# Antibody mutations against a bacterial GST N-terminal domain-containing protein

The target was a bacterial GST N-terminal domain-containing protein.

Target sequence: MATDHELVLYVMTGCPYCIKVKRFLADNGATIPERNISTDSDAEQTLIAVGGKRQVPCLFIDGKPLYESSDIIAWVQENLL

Starting antibody Fv, numbered sequentially along each chain: VH: QVQLQESGPGLVKPSETLSLTCTVSGFINPETDDHWVRQAPGKGLEWLGVIVHKVEIVYNTPFTSRLTISVDTSKNQFSLKLSSVTAADTAVYYCARELHTFKHHWGQGTLVTVSS VL: EIVLTQSPDFQSVTPKEKVTITCRASQSDVENLHWYQQKPDQSPKLLIKHEDQFYSGIPSRFSGSGSGTDFTLTINSLEAEDAATYYCQQHQWSDRTFGQGTKLEIK

Structure prediction before any mutation:
């Protein structure tokens, strides 16, 4: 799925809303690179520093954070599908 | 548009099971989170649990031993069963559907009284 | 387990008055806080998502702010129709918690 945006999805192991986003992406044939803050401390630092809070899922769109699984799913529906 | 309607008995005897169903009509969006919330007379809102779409059902901790939430996707319904009720469970019970930003839908609520 | 404590429990207010309601969390890392309005005999209505996001159709006189443990809802110029009970709510992953509520009544 080609896109005009640079996308990275920040997740955490065991996060139910991260699972919800990933299932939605898979069901619709979309792929977004992930960073898992449970296993990657640099990702955690970036999320806090740039995103403003330690919360997942968070979709970075061209470096700007979008929080909340429902808002992430809506953005993907409107911009990637 | 989207409407949620709680249904079930308004009177339940102590020690029995309170059972409610929420029927969603009008609008279909499979990416919702669905909730049960209650409000005892004159008191504040108390969250009971949530259905995270196709992932899990999570209960408020004090209720984990008594509360069961279930889904019937073919009927666009979700339900609540609260066992071993006491007078403390008398409340207005609301179902609610959380959609993406700015689309939260609540039922009008149904009063359930626990009394002999 | 996060407890949200609102202040005040009750306030008599005058139209046009600036009103501030606070919500204090028992833990310092609450970052998703929402505000709900409930008018008498009505279901709750979401006013503000994520501390300070404004919804279309919500009067501009409502605003939210805060971080850490201290959050506020402000009504800049109170209208008579704003008499209601206001609840803060946090959600962390799937868990939700409501504050005990703040009732506003017109003098």
């Amino acid at each position: 799925m080609a896109t005009d945006h640079e996308l990275v999805l920040y997740v955490m192991t065991g996060c139910p809303y991260c699972i919800k986003v990933k299932r939605f992406l898979a069901d619709n044939g979309a792929t977004i690179p992930e960073r898992n803050i449970s296993t990657d401390s640099d990702a955690e630092q970036t999320l806090i520093a740039v995103g403003g809070k330690r919360q997942v899922p968070c979709l970075f769109i061209d470096g700007k954070p979008l929080y909340e699984s429902s808002d992430i799913i809506a953005w993907v529906q409107e911009n990637l599908l | 548009q989207v409407q949620l309607q709680e249904s079930g008995p308004g009177l339940v005897k102590p020690s029995e099971t309170l059972s409610l169903t929420c029927t969603v009509s009008g609008f279909i969006n499979p990416e919702t989170d669905d909730h049960w919330v209650r409000q005892a007379p004159g008191k504040g809102l108390e969250w009971l649990g949530v259905i995270v779409h196709k992932v899990e059902i999570v209960y408020n901790t004090p209720f984990t031993s008594r509360l069961t939430i279930s889904v019937d996707t073919s009927k666009n319904q979700f339900s609540l069963k609260l066992s071993s009720v006491t007078a403390a469970d008398t409340a207005v019970y609301y179902c609610a559907r959380e959609l993406h930003t700015f689309k939260h839908h609540w039922g009008q609520g149904t009063l359930v009284t626990v009394s002999s | 387990e996060i407890v949200l404590t609102q202040s005040p429990d009750f306030q008599s207010v005058t139209p046009k008055e600036k009103v501030t309601i606070t919500c204090r969390a028992s833990q310092s890392d609450v970052e998703n806080l929402h505000w709900y309005q409930q008018k008498p005999d009505q279901s709750p209505k979401l006013l503000i998502k994520h501390e300070d996001q404004f919804y279309s159709g919500i009067p501009s006189r409502f605003s939210g702010s805060g971080s850490g443990t201290d959050f506020t809802l402000t009504i800049n110029s109170l209208e008579a129709e704003d008499a209601a009970t206001y609840y803060c709510q946090q959600h962390q992953w799937s868990d939700r918690t409501f504050g005990q509520g703040t009732k506003l009544e017109i003098k």

All structures and binding outcomes described here were computed, not measured.

## The heavy-chain loops and light-chain position 31

The first variant combined heavy-chain H53G, K54W and T101Y with light-chain E31W, and was predicted to be advantageous. Light-chain Glu31 had only grazed the target, whereas Trp31 lay against target Met12, Arg54 and Gln55 and hydrogen-bonded to the Arg54 backbone. Heavy-chain Tyr101 kept the backbone hydrogen bond to target Asp71 and traded threonine's side-chain bond for packing against Asp71 and Ala74.

Heavy-chain position 53 stayed marginal, and position 54 lost its backbone bond to target Arg23. The new aromatic packing plausibly helped, although no mutation was isolated. This variant became the template, the design on which further mutations were made and judged.

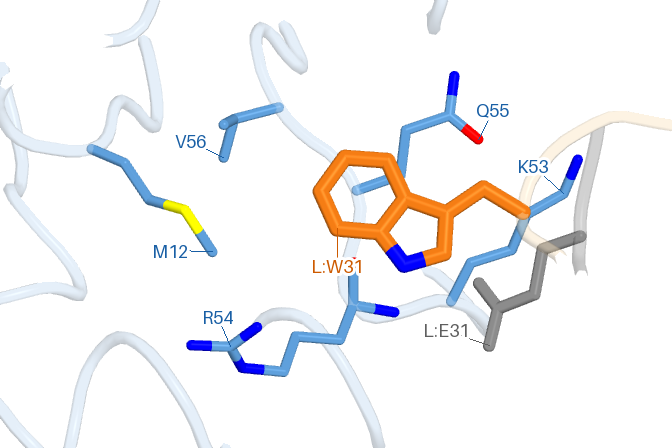
Light-chain E31W, with the old side chain gray, the new one orange, and target Met12, Lys53, Arg54, Gln55 and Val56 blue. Here and below, any dashes link polar atoms that lie close in one sampled model; a bond that most other predictions lack is treated as absent in the text.

Heavy-chain E31L and Y101G, together with light-chain W31T and W93R, were predicted to be damaging. In the heavy chain, Leu31 lost a backbone bond to target Ser70, and Gly101 let go of target Asp71 and Ala74. Light-chain Thr31 rested only against target Lys53. Light-chain Arg93 replaced packing against target Met12, Cys15 and Val56 with a probably repulsive positive charge near Arg54. The template was kept.

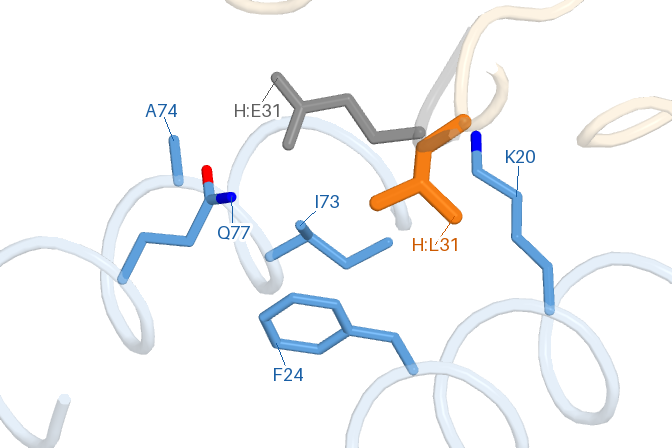
Heavy-chain E31L with target Lys20, Phe24, Ile73, Ala74 and Gln77.

On its own, heavy-chain L99D was predicted to be damaging. Leucine had only brushed target Ser70, and aspartate made no lasting contact. However, heavy-chain Tyr101 lost its hold on target Asp71, and light-chain Lys49 left target Glu68. A charge at this position may have unsettled the CDR-H3 loop.

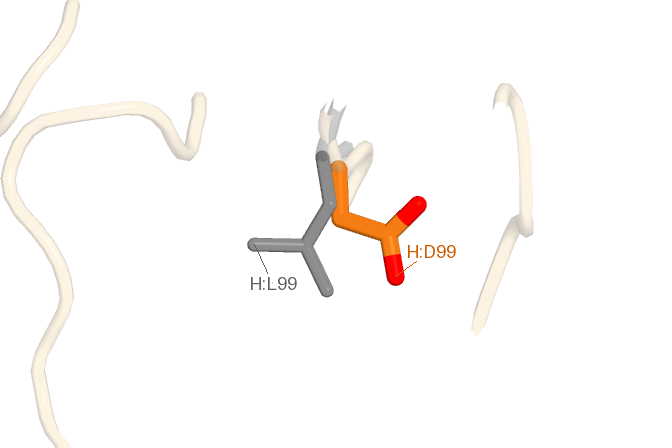
Heavy-chain L99D, with no target residue near enough to be drawn.

## Around target Pro16, Tyr17 and Lys20

The next variant carried heavy-chain E31R, V50I and G53Q plus light-chain N32G, and was predicted to be damaging. Heavy-chain Arg31 stayed against target Ile73 but lost the backbone bonds to Lys20 and Ser70, while light-chain Gly32 lacked the amide that had bonded to target Gln55. Heavy-chain positions 50 and 53 remained peripheral. The lost bonds may have outweighed gains elsewhere, such as heavy-chain Trp54 meeting target Arg23 and Phe24.

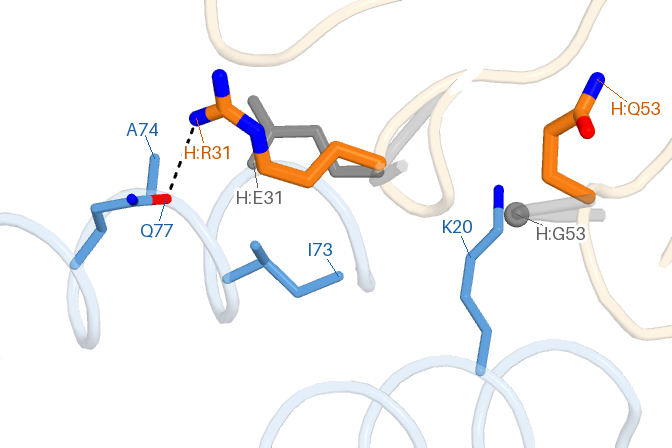
Heavy-chain E31R and G53Q with target Lys20, Ile73, Ala74 and Gln77.

Pairing heavy-chain V50I with V52Y was predicted to be severely damaging. In the template, heavy-chain Val52 nestled against target Pro16, Tyr17 and Lys20, while heavy-chain Val50 hardly reached the target. The variant could not be placed reliably, so its contacts were unknown. Tyrosine may have been too large for the space valine filled.

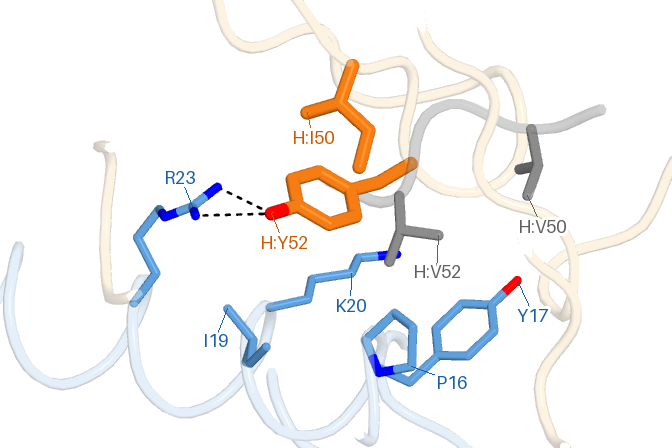
Heavy-chain V52Y and V50I with target Pro16, Tyr17, Ile19, Lys20 and Arg23.

Heavy-chain D33E, E56K and Y101T with light-chain E51D were also predicted to be severely damaging, and gave no dependable model of the complex. All three heavy-chain sites had been engaged: Asp33 in a salt bridge with target Lys20, Glu56 against target Pro16 and Ile19, and Tyr101 against target Asp71 and Ala74. Light-chain Glu51 had made no regular contact. The individual effects could not be separated.

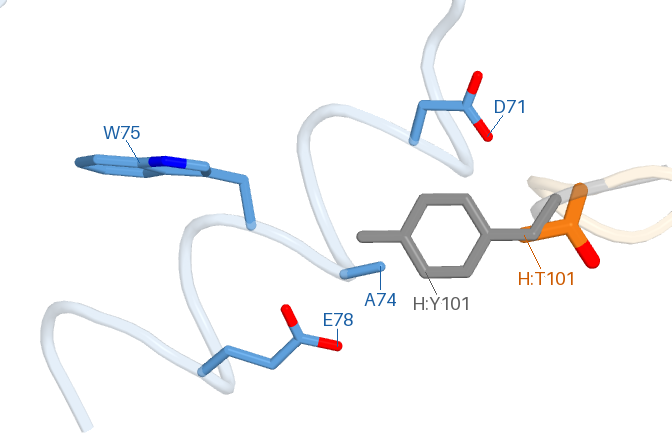
Heavy-chain Y101T, laid onto the template's pose, with target Asp71, Ala74, Trp75 and Glu78.

## The light-chain loops and heavy-chain position 57

Heavy-chain I57T and light-chain S94F together were predicted to be advantageous. Heavy-chain position 57 engaged the target neither before nor after. Light-chain Phe94, however, reached target Cys15, Pro16 and Tyr17, which serine had not. A phenyl ring suits this largely nonpolar patch and was the likelier contributor, though it was not tested alone. Light-chain Trp31 lost its packing with target Gln55, as did light-chain Trp93 with target Cys15. Both mutations entered the template.

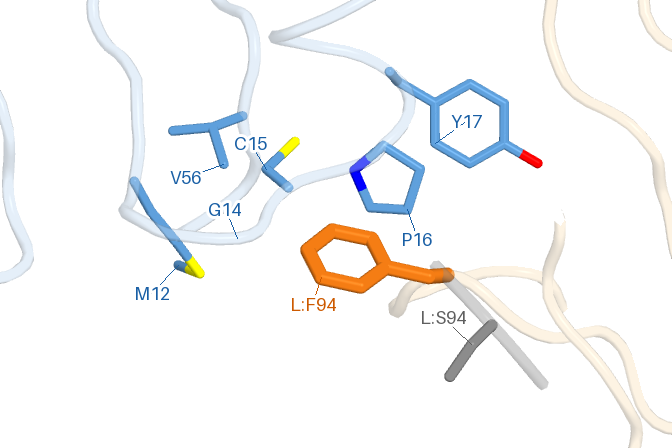
Light-chain S94F with target Met12, Gly14, Cys15, Pro16, Tyr17 and Val56.

Light-chain V30E was predicted to be damaging and was dropped. Neither valine nor glutamate held a contact with the target. Light-chain Trp31 regained target Gln55, and light-chain Arg96 gained a hydrogen bond to target Tyr17, so the contacts did not explain the result.

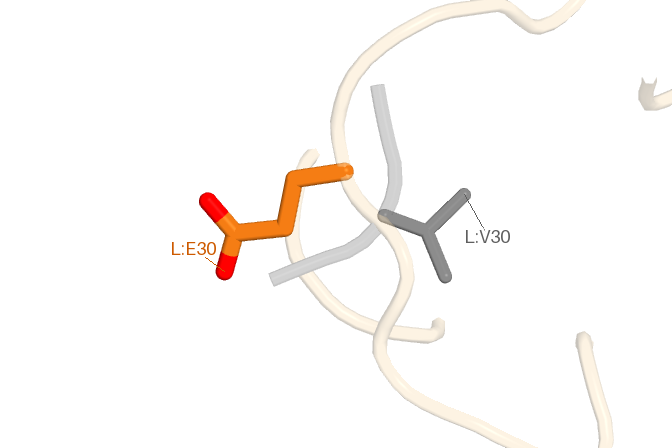
Light-chain V30E, with no target residue within drawing range.

## Heavy-chain position 100 and the surrounding loops

The single mutation heavy-chain H100K was predicted to be advantageous. Lysine lay against target Ser70 and Ala74, just as histidine had. The only new contact brought heavy-chain Glu98 near the like-charged target Glu68, which offered no explanation. A positive side chain might suit the nearby acidic target residues Asp71 and Glu78, but no salt bridge appeared. The mutation was carried into the template.

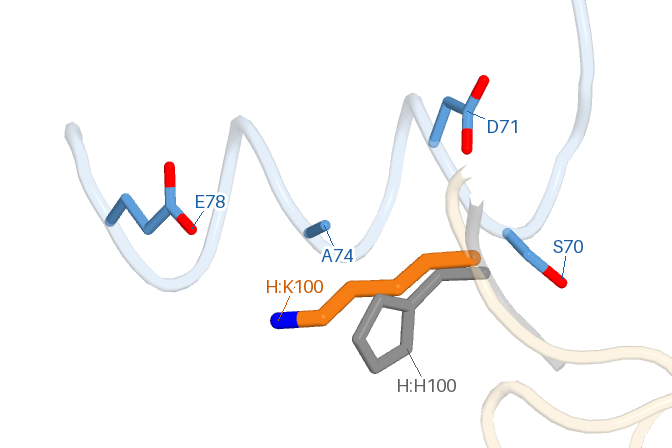
Heavy-chain H100K with target Ser70, Asp71, Ala74 and Glu78.

Combining heavy-chain G53L and K100N with light-chain N32G and F94M was predicted to be severely damaging. The variant had no trustworthy placement. It removed the light-chain Asn32 amide that bonded to target Lys53 and Gln55, the light-chain Phe94 ring, and the heavy-chain Lys100 charge. It also added bulk near target Lys20. Any of these changes could have contributed.

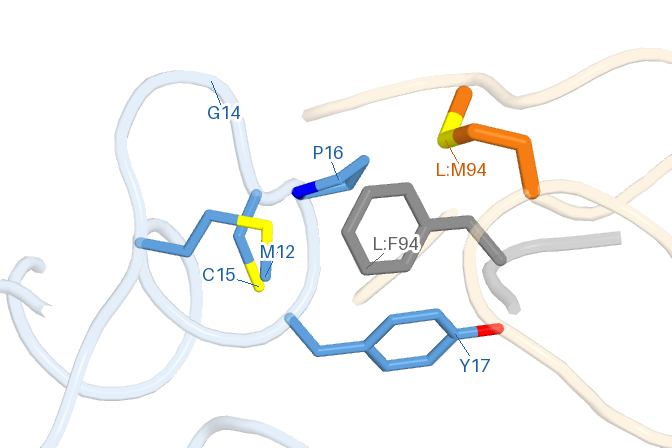
Light-chain F94M, laid onto the template's pose, with target Met12, Gly14, Cys15, Pro16 and Tyr17.

## Target Pro16, Lys20 and the Lys53 to Gln55 loop

Heavy-chain V58Q was predicted to be damaging. Valine had sat against target Pro16, whereas glutamine only skimmed it. A compact hydrophobic side chain probably matched the proline ring better than a flexible polar one.

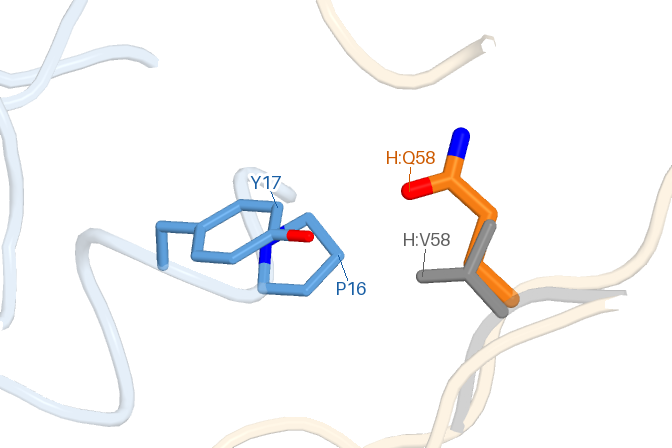
Heavy-chain V58Q with target Pro16 and Tyr17.

A variant carrying only light-chain W31L was predicted to be damaging as well. Leucine still met target Lys53 and Arg54, and light-chain Trp93 picked up target Met12, so no lost partner explained the outcome. The broad indole ring may have covered the long, positively charged target side chains better than leucine could.

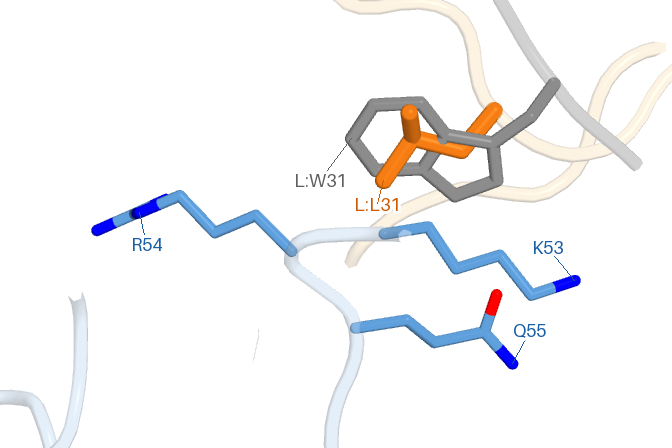
Light-chain W31L with target Lys53, Arg54 and Gln55.

Heavy-chain T32A was predicted to be tolerated, leaving the design essentially level with the template. Threonine had made only glancing contact with target Lys20, and alanine made none that persisted, so there was apparently little to lose. The template kept threonine.

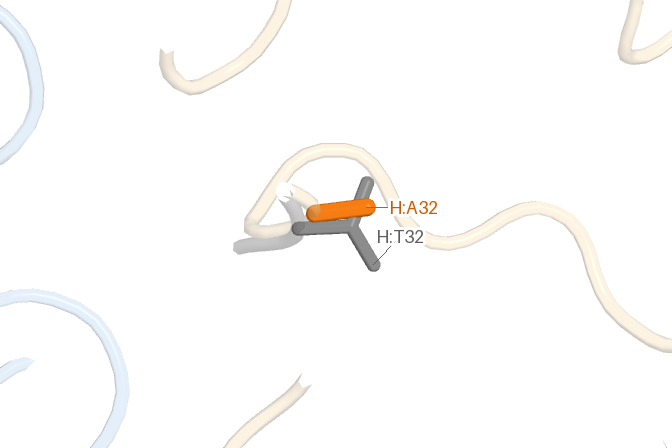
Heavy-chain T32A, with no target residue close enough to show.

Heavy-chain V52W and V55T, made alongside light-chain W31F and R96E, were predicted to be severely damaging. No reliable complex emerged. Heavy-chain Val55 had leaned on target Arg23, light-chain Trp31 had covered target Lys53 and Arg54, and light-chain Arg96 had just reached target Tyr17. Crowding by tryptophan at heavy-chain position 52 was one possible cause among several.

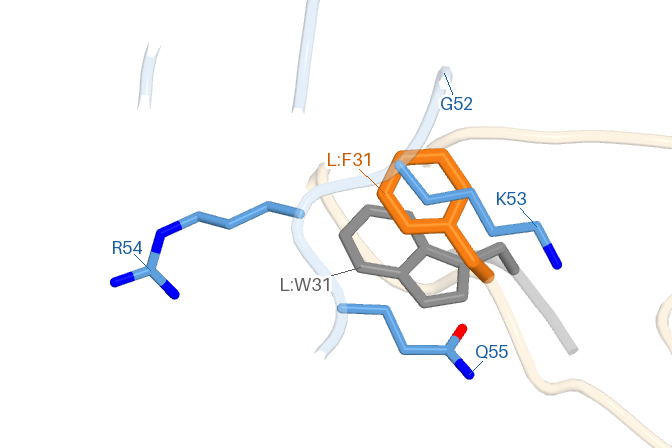
Light-chain W31F with target Gly52, Lys53, Arg54 and Gln55.

## The target helices bearing Lys20 and Asp71

By itself, heavy-chain D33Q was predicted to be severely damaging. Aspartate had rested against target Tyr17 and formed the salt bridge with target Lys20, and the glutamine variant could not be positioned with confidence. Glutamine is both neutral and longer. Charge probably mattered, and the earlier variant containing D33E hinted that length might too, although it carried other mutations.

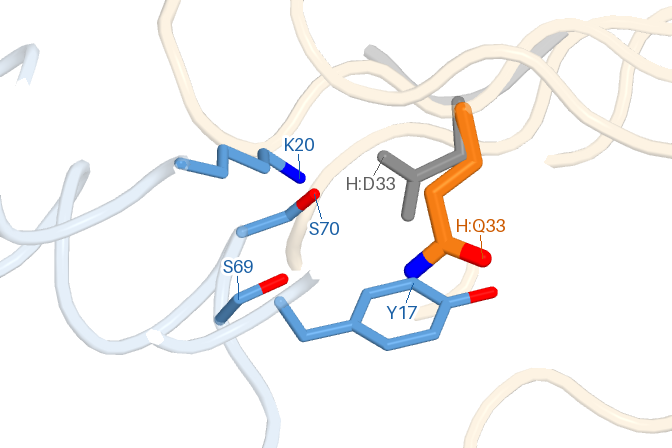
Heavy-chain D33Q, laid onto the template's pose, with target Tyr17, Lys20, Ser69 and Ser70.

Heavy-chain Y101R with light-chain W31T was predicted to be strongly damaging. Heavy-chain Arg101 kept the backbone bond to target Asp71 but lost the packing there, and formed no salt bridge despite its opposite charge. Light-chain Thr31 retained target Lys53 but not Arg54, and light-chain Phe94 slipped off target Tyr17. Losing both aromatic surfaces was a plausible cause, with each one's share unknown.

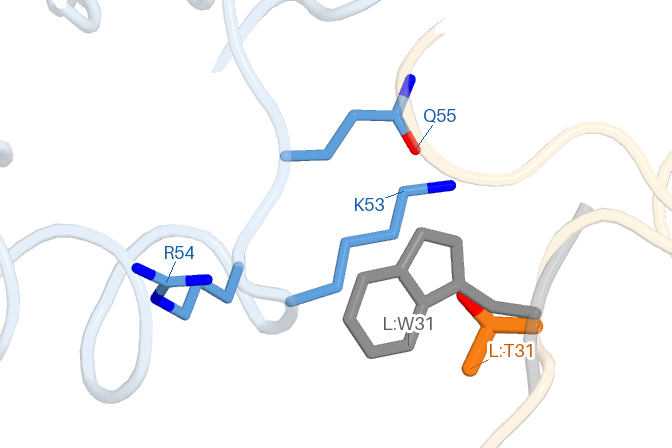
Light-chain W31T with target Lys53, Arg54 and Gln55.

Tested alone, heavy-chain V52F was predicted to be severely damaging. Phenylalanine touched target Pro16, Tyr17 and Lys20 as valine had, but its neighbours gave way. Heavy-chain Glu31 lost its backbone bond to target Lys20, and heavy-chain Asp33 and Glu56 lost their packing against target Tyr17 and Pro16, respectively. The larger ring seemed to wedge the surfaces apart, consistent with the earlier tyrosine and tryptophan variants.

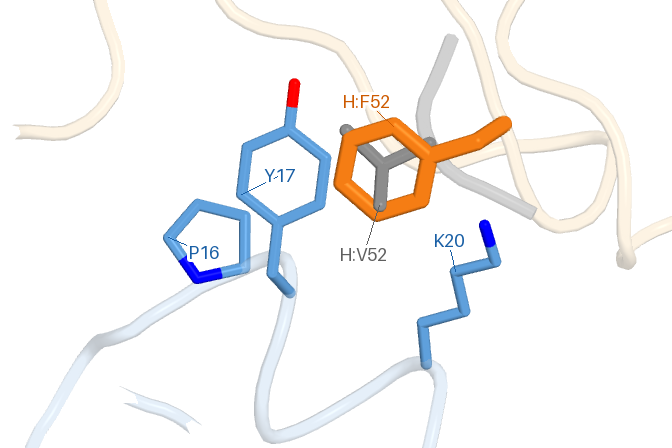
Heavy-chain V52F with target Pro16, Tyr17 and Lys20.

Heavy-chain V52Y combined with V55E was likewise predicted to be severely damaging, and its placement was uncertain. Glutamate might in principle have paired with target Arg23, which heavy-chain Val55 had touched, but this could not be assessed. An oversized ring at heavy-chain position 52 again fitted the outcome.

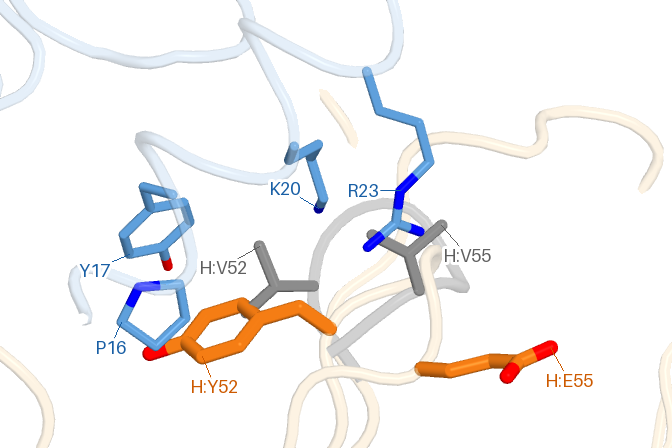
Heavy-chain V52Y and V55E with target Pro16, Tyr17, Lys20 and Arg23.

## The whole interface

The best design was the last template, carrying heavy-chain H53G, K54W, I57T, H100K and T101Y with light-chain E31W and S94F. Together these were predicted to be highly advantageous over the start, and the interface was modelled with confidence.

Final sequence: VH: QVQLQESGPGLVKPSETLSLTCTVSGFINPETDDHWVRQAPGKGLEWLGVIVGWVETVYNTPFTSRLTISVDTSKNQFSLKLSSVTAADTAVYYCARELKYFKHHWGQGTLVTVSS VL: EIVLTQSPDFQSVTPKEKVTITCRASQSDVWNLHWYQQKPDQSPKLLIKHEDQFYSGIPSRFSGSGSGTDFTLTINSLEAEDAATYYCQQHQWFDRTFGQGTKLEIK

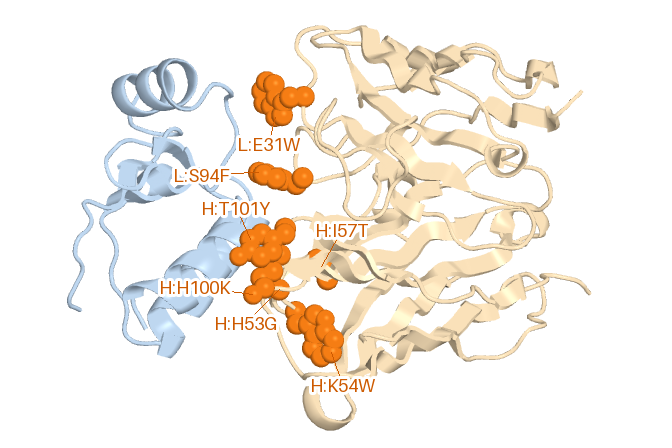
The final complex, with the target pale blue, the binder pale orange, and side chains that differ from the start as orange spheres.

The predictions favored compact side chains against the target helix bearing Pro16, Tyr17 and Lys20: heavy-chain Asp33 for the salt bridge, and heavy-chain Val52 and Val58 for close nonpolar packing. Around these they favored aromatic rings, with light-chain Trp31 over target Lys53 and Arg54, light-chain Phe94 over target Cys15 to Tyr17, and heavy-chain Tyr101 against target Asp71. Of those rings, only the tryptophan was probed by a single mutation. Lysine was preferred to histidine at heavy-chain position 100, and the favored designs kept hydrogen bonds from heavy-chain Glu31 and light-chain Asn32 and His50.

The predictions weighed most clearly against an aromatic ring at heavy-chain position 52 and against replacing heavy-chain Asp33. They also disfavored a smaller side chain at light-chain position 31, glutamine at heavy-chain position 58, and acidic residues at heavy-chain position 99 or light-chain position 30, even though those last two sites made little or no contact with the target.